The starting design was an antibody Fv of 223 residues, with both domains resting on the helices and loops of a PIN domain-containing protein from Cyanobacteriota.

Target: MIGLDTNILVRYLTQDDEQQWQQAVALIKQNQPCFIANIVLCELVWVLKGGNYGFPKDEIINTLEAMLHSSAFEFENRSTVYQALKRYKQGSADFSDYLIGAIGHQGGCTQTVSFDRKLKNEKGFRCLE

Starting design: VH: QVQLQESGPGLVKPSETLSLTCTVSGFPVSKRNLHWVRQAPGKGLEWLGVIHITLETVYNTPFTSRLTISVDTSKNQFSLKLSSVTAADTAVYYCARLLVQVLDHWGQGTLVTVSS VL: EIVLTQSPDFQSVTPKEKVTITCRASQSVGDVLHWYQQKPDQSPKLLIKHSSISASGIPSRFSGSGSGTDFTLTINSLEAEDAATYYCQQYVSEPRTFGQGTKLEIK

A model of the two together, with the target as the first chain:
């Protein structure tokens, strides 16, 4: 089983470079399932939101849903990613915040502490002033 | 709100150049891959080509010598030019955008008839 | 190029019946196969993406399945408004290709 870096996923999903897209497709097709680390997933979301792509929230959600449904990917922890996505759909904070919270909960944390005011009413988070 | 809309002449003479514009709202044309697809009357869908955000173009093989796709970021538009048209190029022409490996939004289509 | 072959080309159907449309790819496309619905005089509308994911606003009677080379679109309990032409599409390699279409008509 091989792991994928963020750049491979960006080429595979956005298809913005024809040659690198074809290489990513061939790699993923021949090596299923491919491992997706939590860190790679957070970086992917950051890159897609960034200035080159400018994905709004609904397009980020569509991307993550497609990846979770695909048999091409083995996630570091699929249930944690699913929970983070579910909260992201309903909340106003960044996807990475919800993933941090879900990972902490799985690790036995009673809460996750943050300065991000978007999390102040989110269960399992404590917002500092 | 994502919208795409094709515009251009509905009638083009044989041997001339078919020229269409797709006007886009809801996203910058510079940030998504943009496609042209056509459909001859009573026939299926035919992919013409794509312009990537890198400005690289890829055309379907039968059209490589006649097709040009370009983008105008200042007007948020992209365009199609198909040279040396014949009656076989009579079709409804669609612009569409790519999101996560799927053409998720399409224009309404515009009929172009090639006739003398 | 990847050729997509749909079956059947045409089917006359009765409301409330279960309808199955197939798409066979000449090479593996993994899960990257999409279904579009096109009603008369309308543009194609995304129905199912990535083999089995319903697009937003699509009635639950539509479902997709399959991977690799063999894919199925299923309409459970057909409604009259489902009379349309259905296309599968692959987006794994150039040229991007569509199936030839399956036209459904109401008896």
């Amino acid at each position: 089983m091989i792991g994928l870096d963020t750049n491979i996923l960006v080429r595979y999903l956005t298809q913005d470079d024809e040659q690198q897209w074809q290489q990513a497709v061939a790699l993923i097709k021949q090596n299923q399932p491919c491992f997706i680390a939590n860190i790679v997933l957070c970086e992917l979301v950051w890159v897609l939101k960034g200035g080159n792509y400018g994905f709004p929230k609904d397009e980020i959600i569509n991307t993550l849903e497609a990846m979770l449904h695909s048999s091409a990917f083995e996630f570091e922890n699929r249930s944690t990613v699913y929970q983070a996505l579910k909260r992201y759909k309903q909340g106003s904070a960044d996807f990475s915040d919800y993933l941090i919270g879900a990972i902490g909960h799985q690790g036995g944390c009673t809460q996750t502490v943050s300065f991000d005011r978007k999390l102040k009413n989110e269960k399992g988070f404590r917002c500092l002033e | 709100q994502v919208q795409l809309q094709e515009s251009g002449p509905g009638l083009v003479k044989p041997s001339e150049t078919l020229s269409l514009t797709c006007t886009v709202s809801g996203f910058p044309v510079s940030k998504r891959n943009l496609h042209w697809v056509r459909q001859a009357p009573g026939k299926g869908l035919e992919w013409l080509g794509v312009i990537h955000i890198t400005l690289e173009t890829v055309y379907n093989t039968p059209f490589t010598s006649r097709l040009t796709i370009s983008v105008d970021t200042s007007k948020n538009q992209f365009s199609l030019k198909l040279s040396s048209v014949t009656a076989a190029d009579t079709a409804v022409y669609y612009c569409a955008r790519l999101l996560v490996q799927v053409l998720d939004h399409w224009g309404q289509g515009t009929l172009v008839t090639v006739s003398s | 190029e990847i050729v997509l072959t749909q079956s059947p080309d045409f089917q006359s159907v009765t409301p409330k019946e279960k309808v199955t449309i197939t798409c066979r790819a000449s090479q593996s496309v993994g899960d990257v196969l999409h279904w579009y619905q096109q009603k008369p005089d309308q543009s194609p509308k995304l129905l199912i993406k990535h083999s089995s994911i319903s697009a937003s606003g699509i009635p639950s009677r539509f479902s997709g399945s399959g991977s690799g080379t063999d894919f199925t679109l299923t309409i459970n309990s057909l409604e009259a408004e489902d009379a349309a032409t259905y296309y599968c599409q692959q987006y794994v390699s150039e040229p991007r290709t569509f199936g030839q279409g399956t036209k459904l008509e109401i008896k």

Numbering runs sequentially along each chain; binder residues carry VH or VL, and the rest are the target's. VH gripped the stretch from Y12 to E18 and a second patch from G51 to T63. VL shared Q15 and E18 and reached across to K29, A66 and H69. All structures and changes in binding described here were predicted, not measured.

The first mutant, VH N33→I, replaced an asparagine that hydrogen-bonded to the backbone of T14 and Q15. Under this mutation, predicted affinity went down. Isoleucine only leaned on Q15, probably poor compensation for the lost bonds.

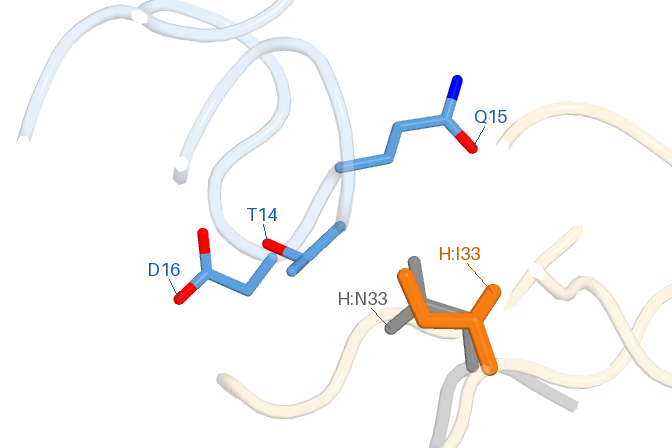
VH N33→I beside T14, Q15 and D16, with the old side chain gray, the new one orange and target residues blue. Only one of the repeated predictions is pictured each time, with dashes for its possible hydrogen bonds; some don't hold up in repeat predictions, and the text doesn't count them.

VH H52→D and VL S28→R changed a histidine that bonded to E18 and the Q15 backbone, and a serine whose backbone bonded to K29. With the pair, modelled binding was far worse. No reliable pose emerged, though repulsion from E18 and K29 was a plausible cause.

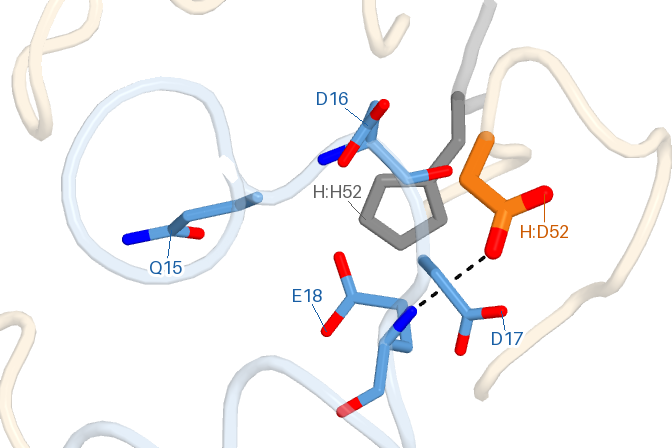
VH H52→D with Q15, D16, D17 and E18.

VH I53→L, VL D31→N and VL H50→N altered residues that, respectively, lay against D16 and Y53, grazed S70 and S71, and rested on A66. Placed in the starting design, they shifted predicted binding very unfavorably. The model could not place the binder with confidence, leaving the loss unexplained.

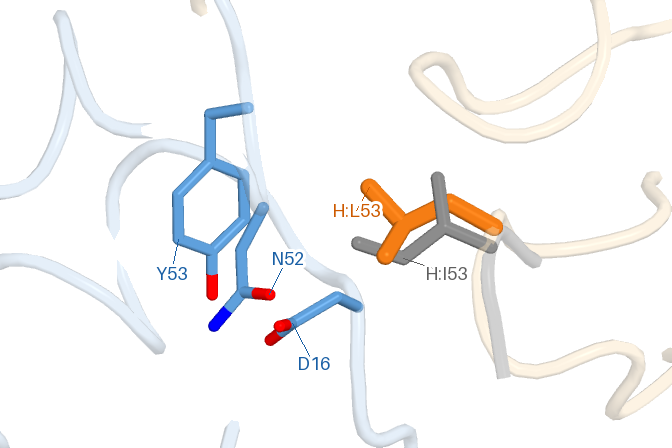
VH I53→L near D16, N52 and Y53.

VL G30→L added a side chain where glycine had made no lasting contact. With this change, computed affinity rose sharply, and the mutant became the working design. Leucine settled against Y12 and K29, probably burying the aromatic ring and the lysine's aliphatic stem, while the VL Y91 backbone gained a bond to Q15.

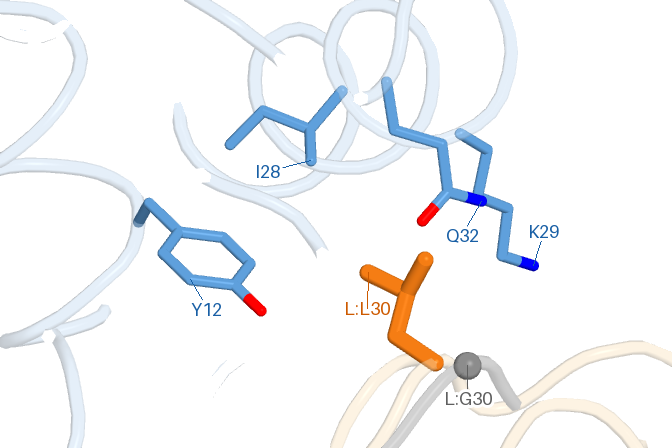
VL G30→L among Y12, I28, K29 and Q32.

VL L30→D exchanged that leucine, with its hold on Y12 and K29, for an acid. Under it, predicted affinity went down steeply. Aspartate hydrogen-bonded to Q32 instead, and VH Q101 lost contact with L13. Despite the nearby lysine, this spot apparently valued nonpolar surface over charge.

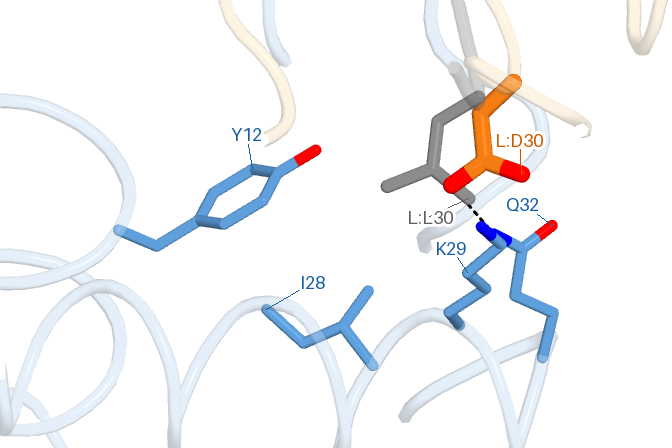
VL L30→D among Y12, I28, K29 and Q32.

VH R97→N, VH V100→A and VL S28→N changed a salt-bridge partner of E59, a valine resting on T63 and the serine bonded to K29. Under the three, binding was predicted to be far worse. Without a dependable structure, loss of the bridge and the packing was only a suspected cause.

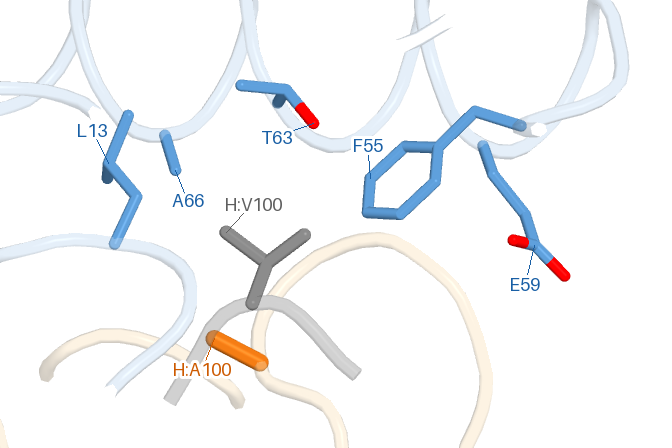
VH V100→A laid onto the earlier design's pose, near F55, E59 and T63.

VH R97→N was then paired with VL E94→M, replacing that same E59 partner and a glutamate that touched W21 and the like-charged E18. In the working design, they shifted modelled binding unfavorably. Asparagine made no stable contact, and methionine only brushed E18, W21 and Q22. VH R32 also lost its bridge to E59, which now lay near VH D104, so an uncompensated acid may have outweighed any relief at E18.

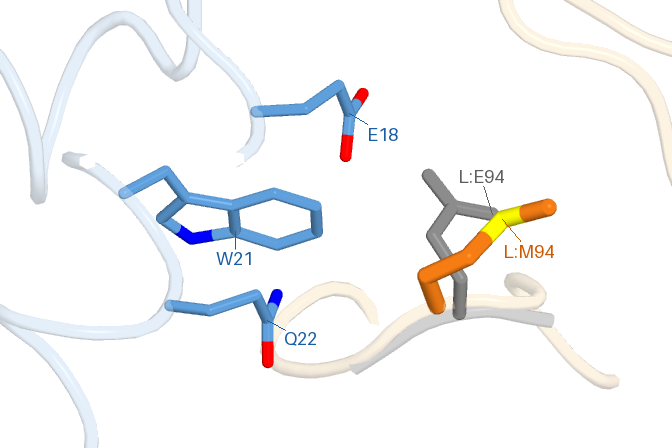
VL E94→M beside E18, W21 and Q22.

VH L98→S shortened a side chain that lay against Q15. With the binder so modified, predicted affinity fell. Serine kept no hold on the target, and new packing by VH E56 and VH V100 apparently did not make up for it.

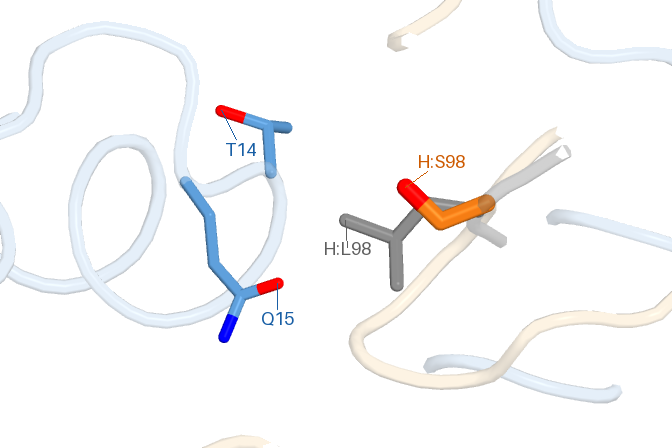
VH L98→S beside T14 and Q15.

VH V100→W and VH Q101→A replaced the valine on T63 and a glutamine that bonded to the Y12 backbone while touching Y12 and L13. Under both, computed affinity went down a long way. Tryptophan reached Y12, L13, A66 and M67, but alanine merely skimmed Q15. The extra nonpolar contact may not have repaid the lost hydrogen bond, or the bulk itself may have been costly.

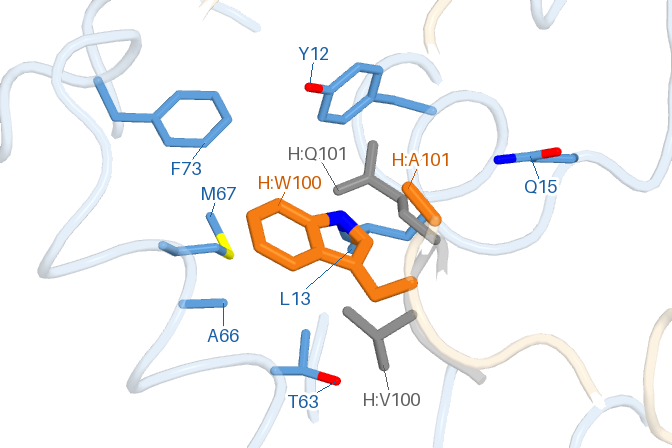
VH V100→W and VH Q101→A with Y12, L13, Q15, T63, A66 and M67.

VH R32→V, VL L30→Y and VL D31→E came together. The arginine had engaged E59, F55 and the Y53 backbone, the leucine Y12 and K29, and the aspartate S70. Under this set, predicted binding was much worse. The pose was too uncertain to show which change mattered.

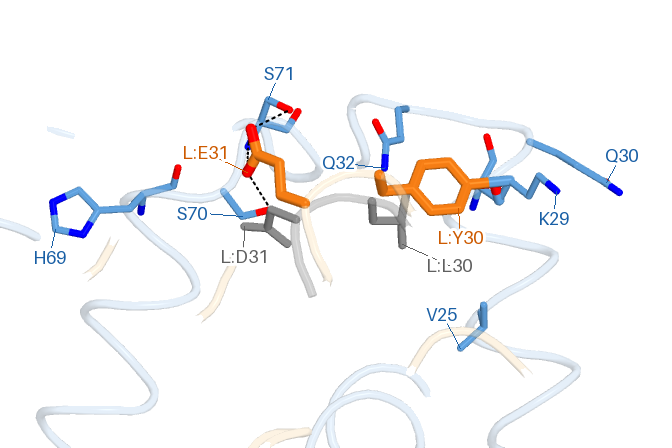
VL L30→Y and VL D31→E near K29, Q32, H69 and S70.

VH H52→K and VH T54→Y replaced a histidine then lying against D16 and E18 and a threonine bonded to the D16 backbone. Placed in the working design, they shifted predicted binding favorably, and both were kept. Lysine retained the packing, bonded to the Q15 backbone and formed a salt bridge with E18, while tyrosine rested on D16. A positive charge likely suited this acidic stretch, although neither mutation was tested alone.

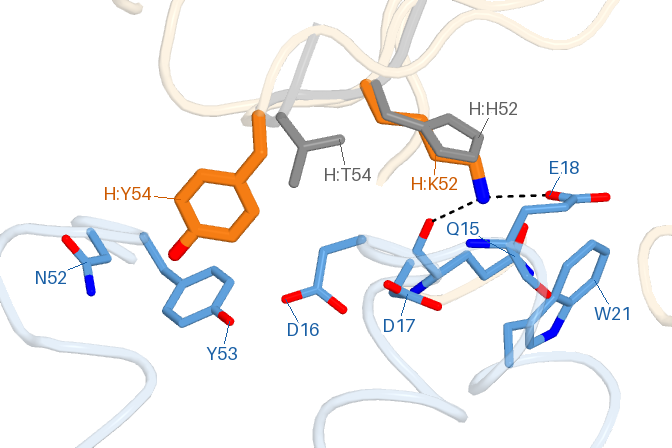
VH H52→K and VH T54→Y with Q15, D16, D17 and E18.

VH K31→S, VL S28→R and VL D31→L changed a lysine that met Y53 and the G51 backbone, the serine at K29, and an aspartate bonded to S70. With these changes, modelled affinity fell sharply. The new serine and arginine made only glancing contacts. Leucine reached Y12 and A72 while VL L30 lost Y12, suggesting that the two leucines competed for one ring.

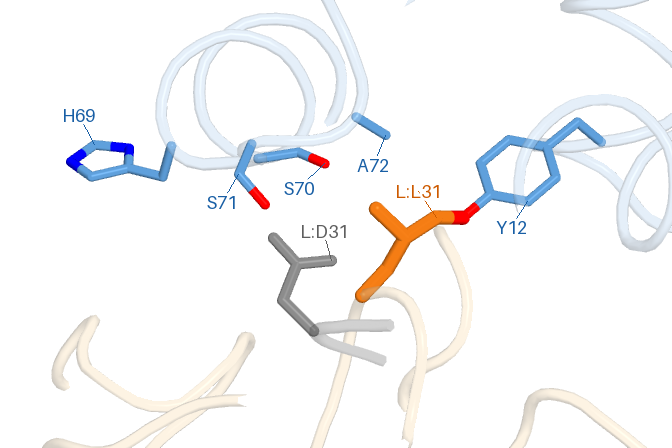
VL D31→L near Y12, S70 and A72.

VH R32→S, VH Q101→Y and VL S93→I replaced the arginine spanning Y53, F55 and E59, the glutamine on Y12 and L13, and a serine that grazed W21 and Q22. Under them, predicted affinity went down greatly. Tyrosine kept the Y12 backbone bond and added one to W21, but the new serine had no firm contact and isoleucine scarcely reached K29. Losing the arginine's interactions, along with other VH contacts to Q15 and E18, probably contributed.

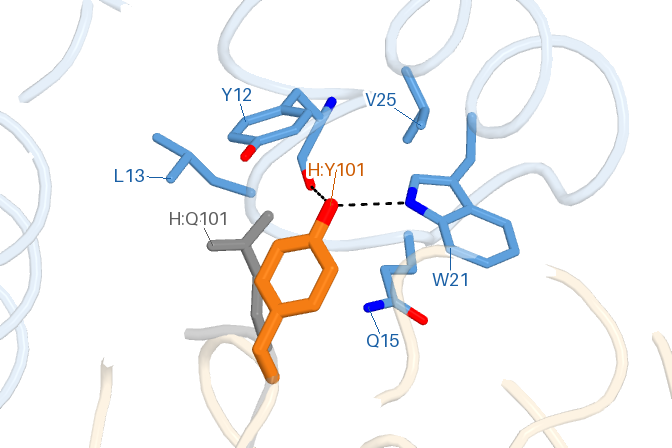
VH Q101→Y among Y12, L13, Q15 and W21.

VH K31→D, VH N33→L and VH K52→Y removed side chains that bonded to the backbone at G51, T14 and Q15, with VH K52 also bridging to E18. Under this combination, computed binding was far worse. No trustworthy pose resulted, but chemically neither aspartate nor leucine could supply the lost hydrogen-bond donors.

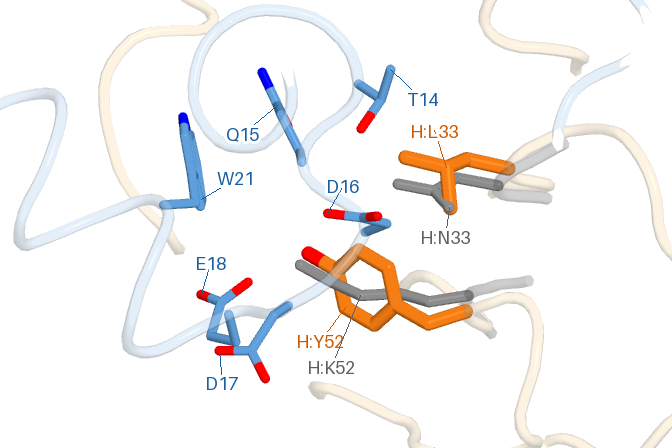
VH K52→Y and VH N33→L laid onto the earlier design's pose, near T14, Q15, D16 and E18.

VH V100→N made the residue on T63 polar. Placed in the working design, it shifted predicted binding unfavorably. Asparagine still touched T63 and even hydrogen-bonded to it, but VH R32 and VH R97 both lost their bridges to E59, probably the greater cost.

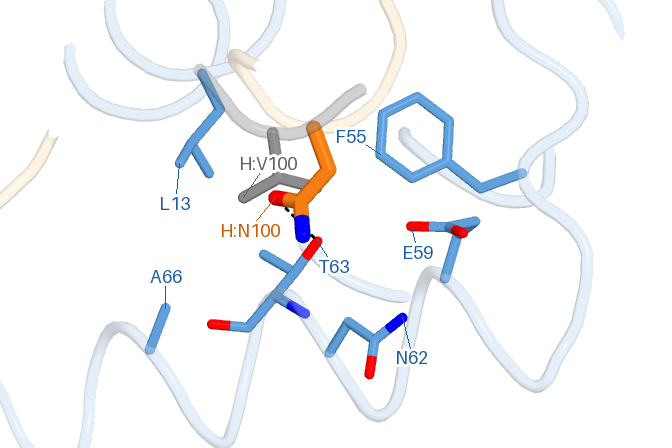
VH V100→N near F55, E59, N62 and T63.

VH R32→K, VL Y91→D and VL R96→K changed the arginine on Y53, F55 and E59, a tyrosine against Q15 and W21, and an arginine that bridged to E18 and touched W21. With the binder so modified, predicted affinity rose, and all three were kept. VH K32 retained only the E59 bridge, while the side chains of VL D91 and VL K96 both bonded to Q15. Elsewhere, VL S52 gained a bond to H69, and the VL V92 backbone one to Q22. This polar network may explain the gain, though no single mutation could be credited.

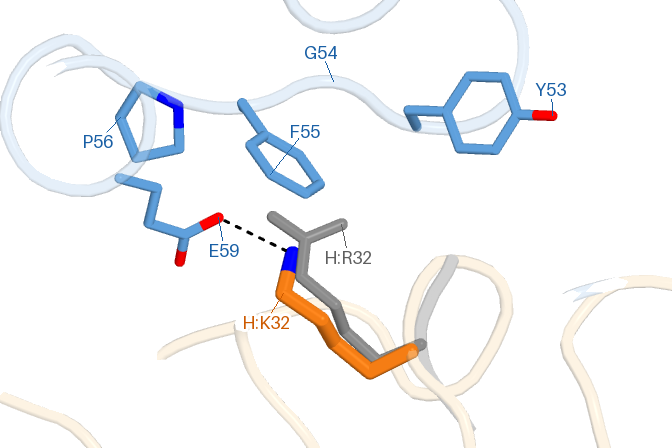
VH R32→K beside Y53, F55 and E59.

That mutant ranked highest in the series, with predicted binding far better than the start. It carried VH R32→K, VH H52→K, VH T54→Y, VL G30→L, VL Y91→D and VL R96→K.

Final design: VH: QVQLQESGPGLVKPSETLSLTCTVSGFPVSKKNLHWVRQAPGKGLEWLGVIKIYLETVYNTPFTSRLTISVDTSKNQFSLKLSSVTAADTAVYYCARLLVQVLDHWGQGTLVTVSS VL: EIVLTQSPDFQSVTPKEKVTITCRASQSVLDVLHWYQQKPDQSPKLLIKHSSISASGIPSRFSGSGSGTDFTLTINSLEAEDAATYYCQQDVSEPKTFGQGTKLEIK

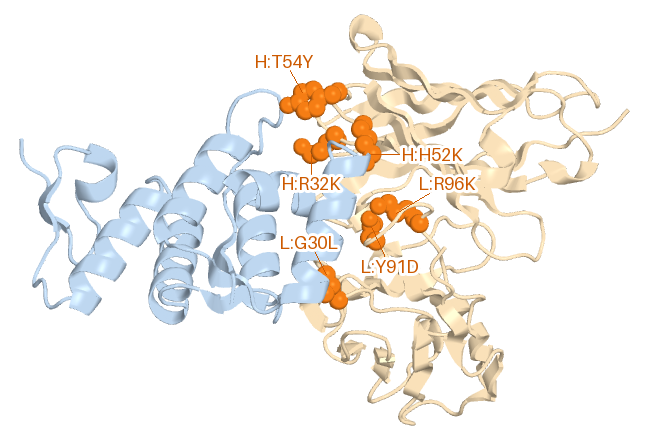
The whole final complex, with the target pale blue, the binder pale orange and side chains that differ from the start as orange spheres.

The predictions favored positive charge opposite the target's acids: lysine at VH 52 for E18, and basic residues at VH 32 and VH 97 for E59. They favored hydrogen-bonding side chains along exposed backbone, as in VH K31, VH N33 and VH Q101, and polar partners for Q15 at VL 91 and VL 96. Apart from VH N33, those preferences rested on combined mutations. Single mutations gave clearer support for aliphatic packing, with leucine at VL 30 against Y12 and K29, leucine at VH 98 on Q15, and valine at VH 100 on T63. The changes to avoid, by these predictions, were making those three positions polar, stripping the backbone's partners, and leaving E59 without a countercharge, even in exchange for a new contact nearby.